# Predicted effects of nanobody mutations at a DUF995 protein surface

The target is a DUF995 domain-containing protein from an unclassified Acidovorax; the sequence shown may be one domain of it. The site consists mostly of β-strands and adjoining loops, and mixes charged and hydrophobic side chains. The binder is a 118-residue nanobody (VHH). No design here has been made or assayed, and all structures and outcomes are computed.

Target: MLVPLACAAPPETKLTTAQIRAMLGGHHVTDGRHWGHEYRLDGRMERSENGRTRSGRWSVQNNKLCLLLPEVGKVSPVCFDVGRVKGGELQYRDAGSVVYEGTVIKSPSR

Starting binder: QVQLVESGGGLVQPGGSLRLSCVASGFTLSVVDNNWFRQAPGKEREFVAGVSANGRRKYYADSVKGRFTVSRDDAKNTVYLQMNSLKPEDTGVYYCKRFDIDDFKTLWGQGTQVTVSS

This is the structural model for those sequences.
Amino acid sequence: MLVPLACAAPPETKLTTAQIRAMLGGHHVTDGRHWGHEYRLDGRMERSENGRTRSGRWSVQNNKLCLLLPEVGKVSPVCFDVGRVKGGELQYRDAGSVVYEGTVIKSPSR
Amino acid sequence: QVQLVESGGGLVQPGGSLRLSCVASGFTLSVVDNNWFRQAPGKEREFVAGVSANGRRKYYADSVKGRFTVSRDDAKNTVYLQMNSLKPEDTGVYYCKRFDIDDFKTLWGQGTQVTVSS
């Protein structure tokens, strides 16, 4: 029996500033296929998307994860609500839309 | 030039159905999430339904769960919203939205009117 290719998103709990920092700092968030973000404790980040890696900065304020990504022409941060769903996945929302879904993993030692 | 164009709106009786289309031009829908929003008169736009970039997850506002189905046809570069069991409170202008995780740009369509009335 084939499982349907799409399913409804599970319920989520919004994270606070402190929870986002604790969850992301020193960690990697990825969907395991197309994208990954490494969040370094000093506020630097690296993102990989379909095999390309680019640098930026991350911060957390007002219960939102904010990404500053100068290499894509953005001069101000783009900020997301962050939710955690049953099973431990994170969802980043832009204006209510889920735009990232991923699992937190520990970053490799560098 | 990139754009999103919605179509398929109209006047329908309560309990009826409509299928909205959102055609993307100037770009491919491949790795971007595709989302439907609606705006009733005097209210802010609200999220209705969306499909993840990889097509594996669909998201629905509680008010439309079980009645609306979102889908995407990558060969036609089109996202659909099947709306069944329509209610007067579903009345509004329906928009599609793209957020591109590569360049963080947001694009809105111009909207299509849905009116559910006797």
């Amino acid at each position: 029996m084939l499982v349907p290719l799409a399913c409804a998103a599970p319920p989520e709990t919004k994270l606070t500033t402190a929870q986002i920092r604790a969850m992301l700092g020193g960690h990697h968030v990825t969907d395991g296929r197309h994208w990954g973000h490494e969040y370094r404790l000093d506020g630097r980040m690296e993102r990989s998307e379909n095999g390309r890696t680019r640098s930026g900065r991350w911060s957390v304020q007002n219960n939102k994860l904010c990404l500053l990504l100068p290499e894509v022409g953005k001069v101000s941060p783009v900020c997301f609500d962050v939710g955690r769903v049953k099973g431990g996945e994170l969802q980043y929302r832009d204006a209510g839309s889920v735009v990232y879904e991923g699992t937190v993993i520990k970053s490799p030692s560098r | 030039q990139v754009q999103l164009v919605e179509s398929g709106g109209g006047l329908v009786q309560p309990g009826g159905s409509l299928r909205l289309s959102c055609v993307a031009s100037g770009f491919t829908l491949s790795v971007v999430d595709n989302n439907w929003f609606r705006q009733a008169p005097g209210k802010e736009r609200e999220f209705v339904a969306g499909v993840s970039a990889n097509g594996r997850r669909k998201y629905y506002a509680d008010s439309v769960k079980g009645r609306f189905t979102v889908s995407r046809d990558d060969a036609k570069n089109t996202v659909y919203l099947q709306m069944n069991s329509l209610k007067p409170e579903d009345t509004g202008v329906y928009y599609c939205k793209r957020f591109d995780i590569d360049d963080f740009k947001t694009l809105w369509g111009q909207g299509t009117q849905v009116t559910v009335s006797s």

Numbering is sequential along each chain, not by an antibody scheme. Mutations always refer to the binder, and each trial is compared with the template, the best design up to that point.

Initially, binder CDR3 meets the target's hydrophobic residues around F80 and Y100 and its charged R47, R52, R54 and D94. CDR2 reaches target E89 and E101, while binder N35, F37 and F47 rest against target S97.

## Trial 1

The I101T, F104M, K105E variant is predicted to bind the target far better. Binder T101 keeps the backbone hydrogen bond to target R47 and adds a hydrogen bond to target E49, which isoleucine could only lean against. Binder M104 retains the hydrophobic contacts with target L69, V78, F80 and Y100, giving up R47 and L67 and gaining K74. Binder E105, unlike the lysine it replaces, forms a salt bridge with target K74. Better polar complementarity may explain the gain, although no mutation is isolated. All three enter the template.

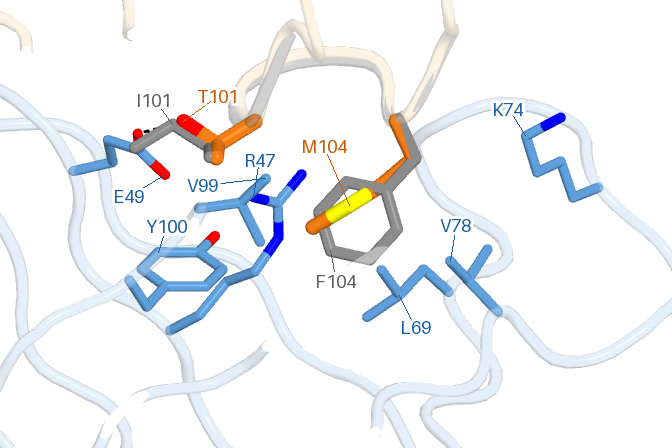
F104M and I101T near target R47, E49, L69 and Y100, with old side chains gray, new ones orange and target residues blue. In every panel, a dashed line is a polar contact in that particular model; a bond that most other predictions lack is treated as absent in the text.

## Trial 2

With R57G, T101S and D102T, the binder is expected to grip the target far worse. No reliable binding geometry emerges. In the template, binder R57 forms salt bridges with target E89 and E101, and binder D102 with target R52 and R54; neither replacement carries a charge. Serine also lacks the methyl group of binder T101. Any of these losses could contribute, and the template stands.

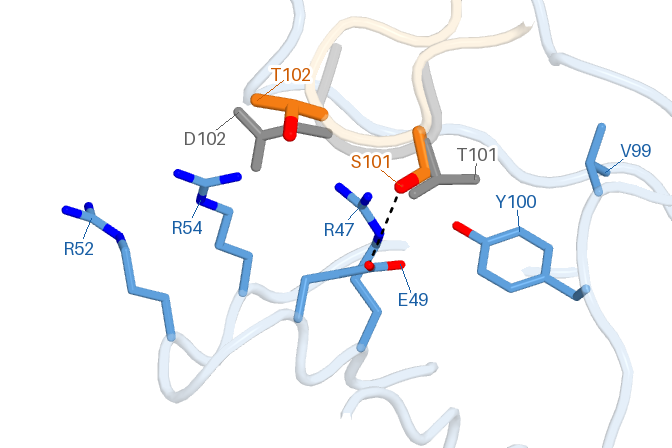
D102T and T101S beside target R47, E49, R52 and R54.

## Trial 3

Once D33N, N34M and A53E are introduced, the binder is predicted to hold the target more tightly. Binder D33 only grazed target V98 and V99, whereas N33, whose amide can donate a hydrogen bond, bonds to the V98 backbone. Binder E53 reaches target H34 with a hydrogen bond unavailable to alanine. Position 34 makes no lasting contact in either form. The new bonds plausibly account for the gain, and the variant becomes the template.

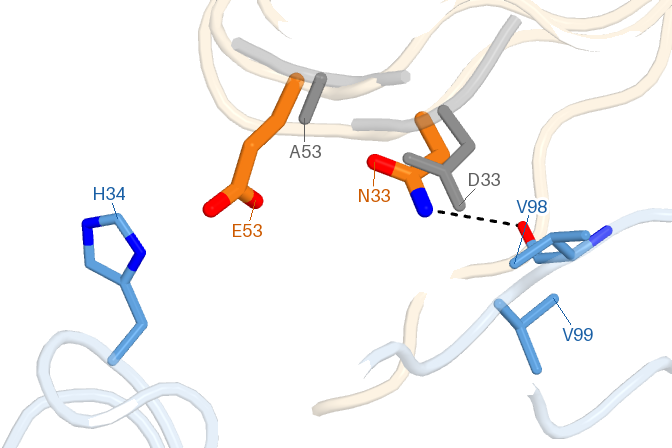
D33N and A53E with target H34, V98 and V99.

## Trial 4

The predicted effect of R57V and F99V on target engagement is a large reduction. The complex cannot be modelled with confidence. Valine cannot reproduce the salt bridges of binder R57, and is probably too short to span target F80, D94 and V99 as binder F99 does. Neither mutation is kept.

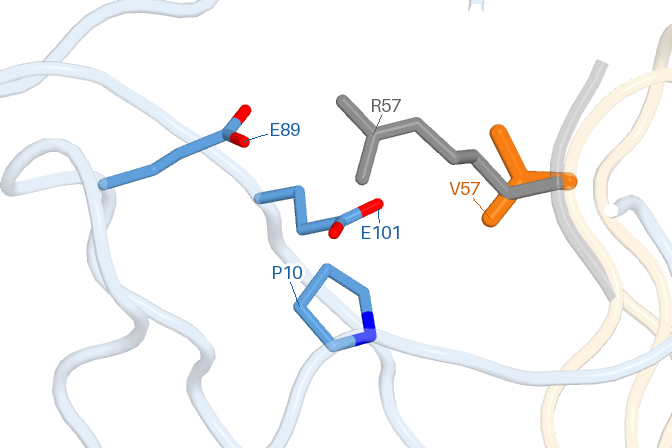
R57V near target E89 and E101, with the variant laid onto the template's pose.

## Trial 5

If the binder carries K97D and F99L, it is expected to bind much less strongly. No dependable pose is found. Binder K97 normally forms a salt bridge with target D94 and hydrogen bonds to the D94 backbone and target S97. Aspartate would put like charges together, while leucine removes the neighboring aromatic ring. The template is unchanged.

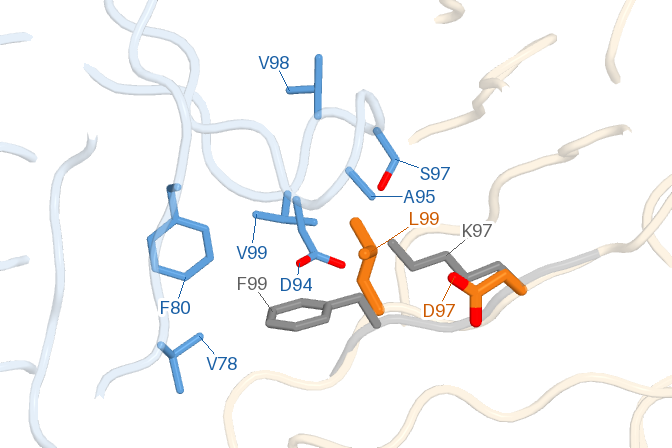
F99L and K97D near target F80, D94 and S97, with the variant laid onto the template's pose.

## Trial 6

The V32Y, D103T variant is computed to bind better than the template. The contacts do not explain why: binder position 32 has no persistent partner, position 103 only brushes target V72 and K74 before and after, and the salt bridge from binder E105 to target K74 disappears. Both mutations are carried forward.

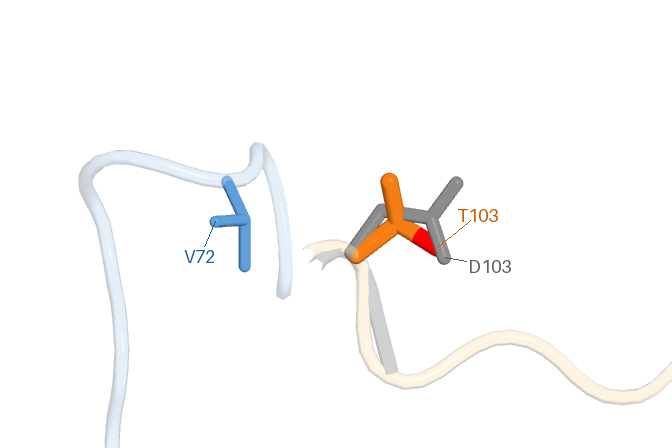
D103T beside target V72.

## Trial 7

The N33D, Y59F, F99I variant is predicted to bind far worse. Binder position 33 loses its hydrogen bond to the target V98 backbone. Binder F59 still lies against target V98 and E101 but has no hydroxyl to bond with E101. Binder I99 touches target V99 but no longer F80 or D94. The pose shifts and binder K97 loses its hold on target D94, suggesting that the ring at 99 helps seat this region. The variant is discarded.

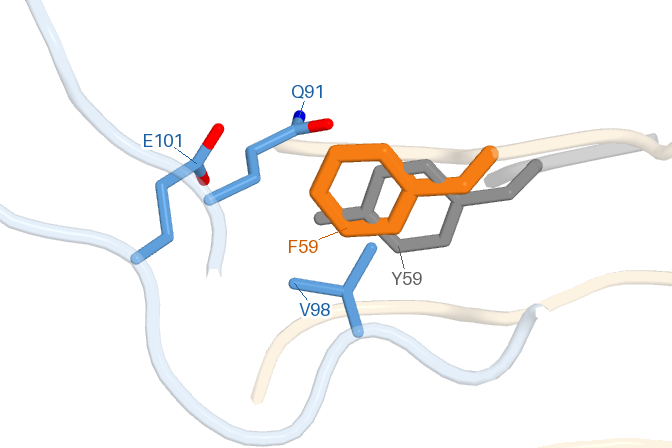
Y59F with target Q91, V98 and E101.

## Trial 8

With N54Q, R57N and F99Y, the modelled binder grips the target worse. Binder N57 offers a hydrogen bond to target E101 in place of the arginine's salt bridges. Binder Y99 retains target D94 and V99 but loses F80, perhaps because its hydroxyl suits that hydrophobic neighbor poorly. Binder Q54 gives up a marginal contact with target R33. Elsewhere, binder K97 loses its bond to the target D94 backbone, while binder E105 regains target K74. The template stands.

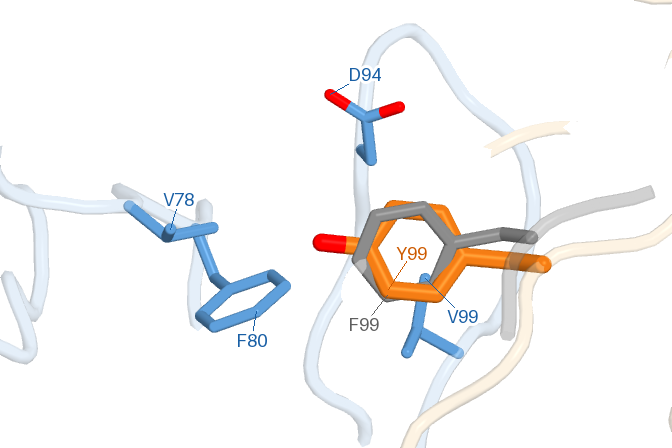
F99Y among target V78, F80, D94 and V99.

## Trial 9

Once Y59R and T101I are introduced, the binder is predicted to attach far more loosely. Binder R59 leaves the tyrosine's partners, target V98 and E101, and bonds to the target G96 backbone, with its positive charge close to target R93. Binder I101 cannot hydrogen bond to target E49. Binder F99 also loses target D94, and binder M104 loses target Y100. Charge repulsion and the missing hydroxyl at 101 are both plausible causes. Neither mutation is kept.

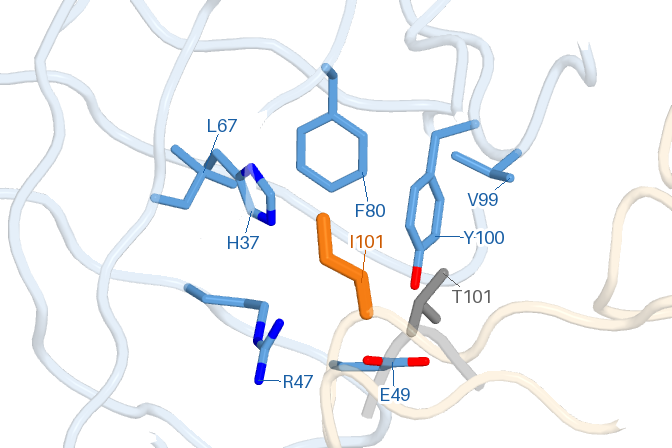
T101I near target R47, E49, V99 and Y100.

## Trial 10

The predicted effect of L29I and S52K on target engagement is an improvement. Binder S52 had no stable partner, but the longer, positive K52 forms a salt bridge with target E101, joining binder R57 at this acidic spot. Position 29 stays out of contact, so the lysine is the likelier contributor. Both mutations enter the template.

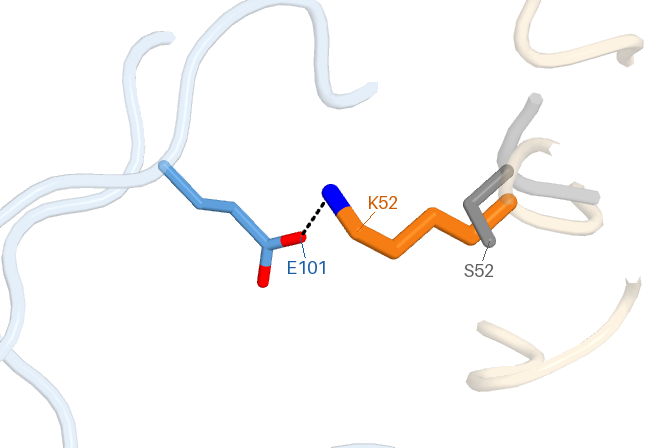
S52K beside target E101.

## Trial 11

If the binder carries T101N and D102S, it is expected to bind about as strongly. Binder N101 trades the hydrogen bond with target E49 for bonds to target V99 and Y100 that involve backbone atoms. Binder S102 loses the salt bridges with target R52 and R54 but keeps its backbone bond to target R47. Those salt bridges appear dispensable, unless N101 compensates for them. The template is retained.

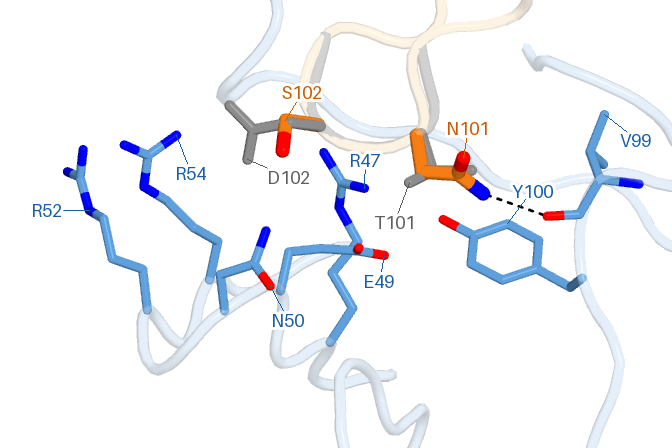
T101N and D102S with target R47, E49, R52, R54 and Y100.

## Trial 12

The F99L, T101A, T103R variant is computed to bind far worse than the template. Binder L99 keeps only target V99, losing F80 and D94, and binder K97 again loses its bond to the target D94 backbone. Binder A101 cannot bond to target E49, while R103 remains as peripheral as the threonine. The result fits a preference for phenylalanine at 99, though the alanine may share responsibility. The variant is discarded.

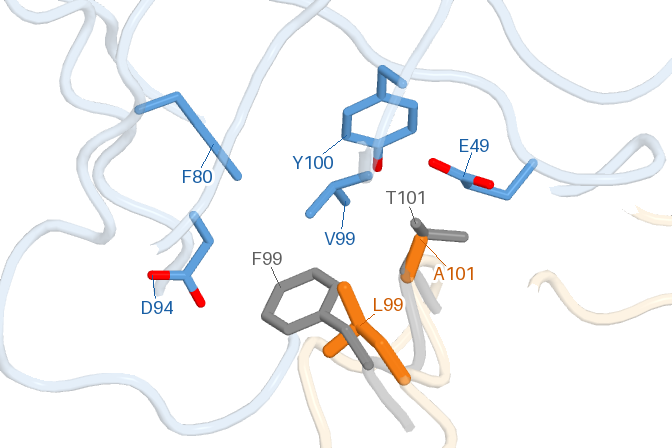
T101A and F99L near target E49, F80, D94 and V99.

## Trial 13

The E53D, G55E, D102L variant is predicted to bind about as well. Binder L102 gives up the salt bridges with target R52 and R54, rests against target E49 and preserves the backbone bond to target R47. Binder E53, by now only skimming target R33 and H34, loses contact as aspartate, and position 55 has no steady partner either way. At 102, the backbone seems to matter more than the charge. The template stands.

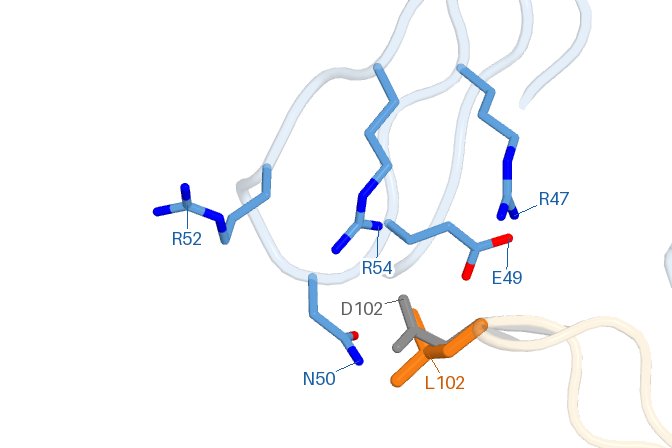
D102L among target R47, E49, R52 and R54.

## Trial 14

With K52V and G55N, the binder is expected to grip the target worse. Binder V52 cannot form the lysine's salt bridge and scarcely reaches target E101; N55, replacing a noncontacting glycine, approaches it only marginally. Binder Y59 gains a hydrogen bond to target Q91 but no longer lies against E101. Less positive charge near E101 is a plausible cause, though the asparagine may contribute. Neither mutation is kept.

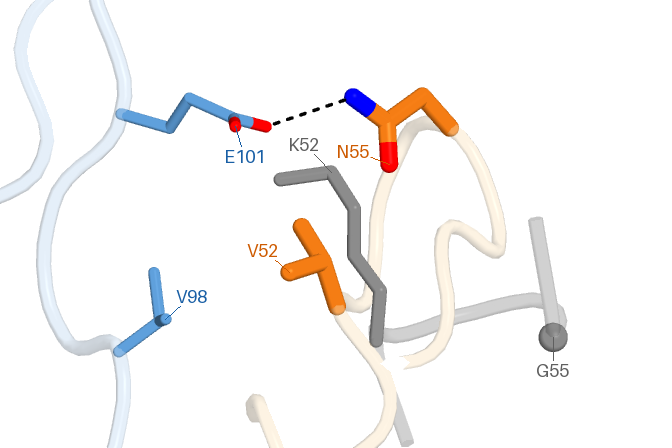
K52V and G55N near target V98 and E101.

## Trial 15

Once R57K, T101N and D102T are introduced, the binder is predicted to bind much as before. Binder K57 keeps a salt bridge with target E101 but not E89, and binder K52 loses its own bridge, so that particular pairing appears nonessential. Binder N101 behaves as in trial 11, and T102 keeps only the backbone bond to target R47. Tolerance of D102T here points toward R57G or T101S as the problem in trial 2. The template is retained.

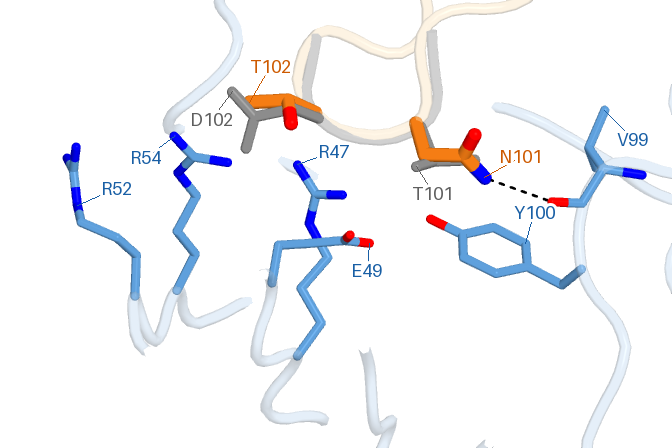
T101N and D102T with target R47, E49, V99 and Y100.

## Trial 16

The predicted effect of R56G, K58T and M104L on target engagement is a reduction. Binder G56 removes a positive charge from beside target R33, and T58 gains backbone hydrogen bonds to target C7 and A9, where lysine made only a glancing contact. However, binder L104 keeps only target L69 and V78, losing K74, F80 and Y100. Branched leucine may reach less of this patch than methionine or the original phenylalanine. The variant is discarded.

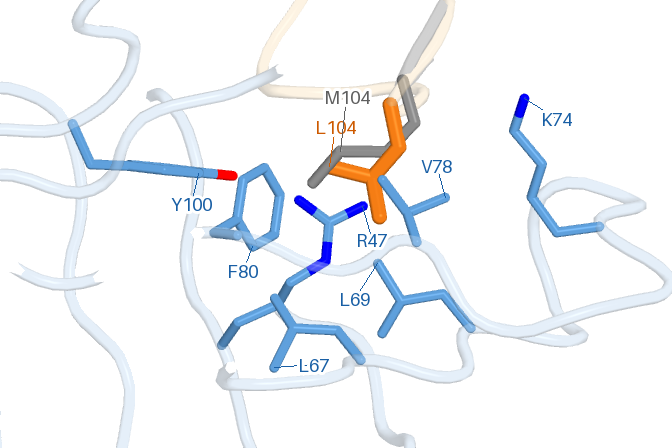
M104L among target L69, K74, V78, F80 and Y100.

## Trial 17

If the binder carries R56P, Y59F and D102E, it is expected to bind about as strongly. Binder P56 removes the like-charge pairing with target R33. Binder F59 loses the hydrogen bond to target E101 but keeps its ring against V98 and E101, which suggests that the loss in trial 7 arose mainly from the other mutations. Binder E102 keeps a salt bridge with target R54, loses R52 and approaches the like-charged target E49. Gains and losses may cancel, and the template stands.

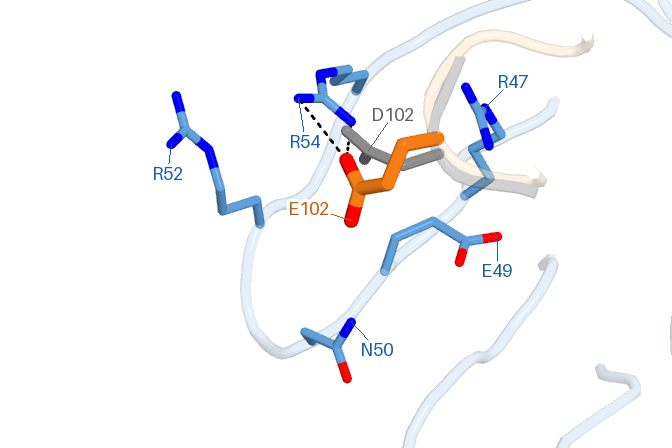
D102E beside target R47, E49, R52 and R54.

## Final design

The best design is the trial 10 variant, which carries L29I, V32Y, D33N, N34M, S52K, A53E, I101T, D103T, F104M and K105E. It is predicted to bind far better than the starting nanobody, and its interface is modelled with confidence.

Final binder: QVQLVESGGGLVQPGGSLRLSCVASGFTISVYNMNWFRQAPGKEREFVAGVKENGRRKYYADSVKGRFTVSRDDAKNTVYLQMNSLKPEDTGVYYCKRFDTDTMETLWGQGTQVTVSS

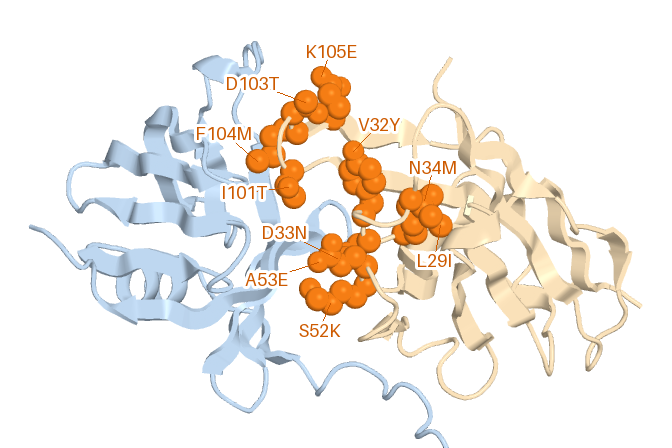
The whole final complex, with the target pale blue, the binder pale orange and side chains that differ from the start as orange spheres.

## What the predictions favor

In CDR3, the predictions favor phenylalanine at binder 99, against target F80, D94 and V99, and lysine at 97, paired with target D94. Every variant replacing F99 fares worse, although each also carries other mutations. Position 101 suits threonine or asparagine, which can hydrogen bond while lying against target Y100. Position 104 suits methionine, which reaches across target L69, V78, F80 and Y100. Position 102 contributes a backbone bond to target R47 and accepts varied side chains.

In CDR2, the predictions favor positive charge facing target E101, from arginine or lysine at binder 57 and probably lysine at 52. They also favor an aromatic ring at 59 against target V98, with the hydroxyl optional. In CDR1, asparagine at 33 supplies a hydrogen bond to the target V98 backbone. Binder N35, F37 and F47 contact target S97 but are never varied.

The changes to avoid, all seen only in combination, are aliphatic residues or tyrosine at binder 99, an acid at 97, uncharged residues at 57, valine at 52, arginine at 59, leucine at 104, and serine, alanine or isoleucine at 101.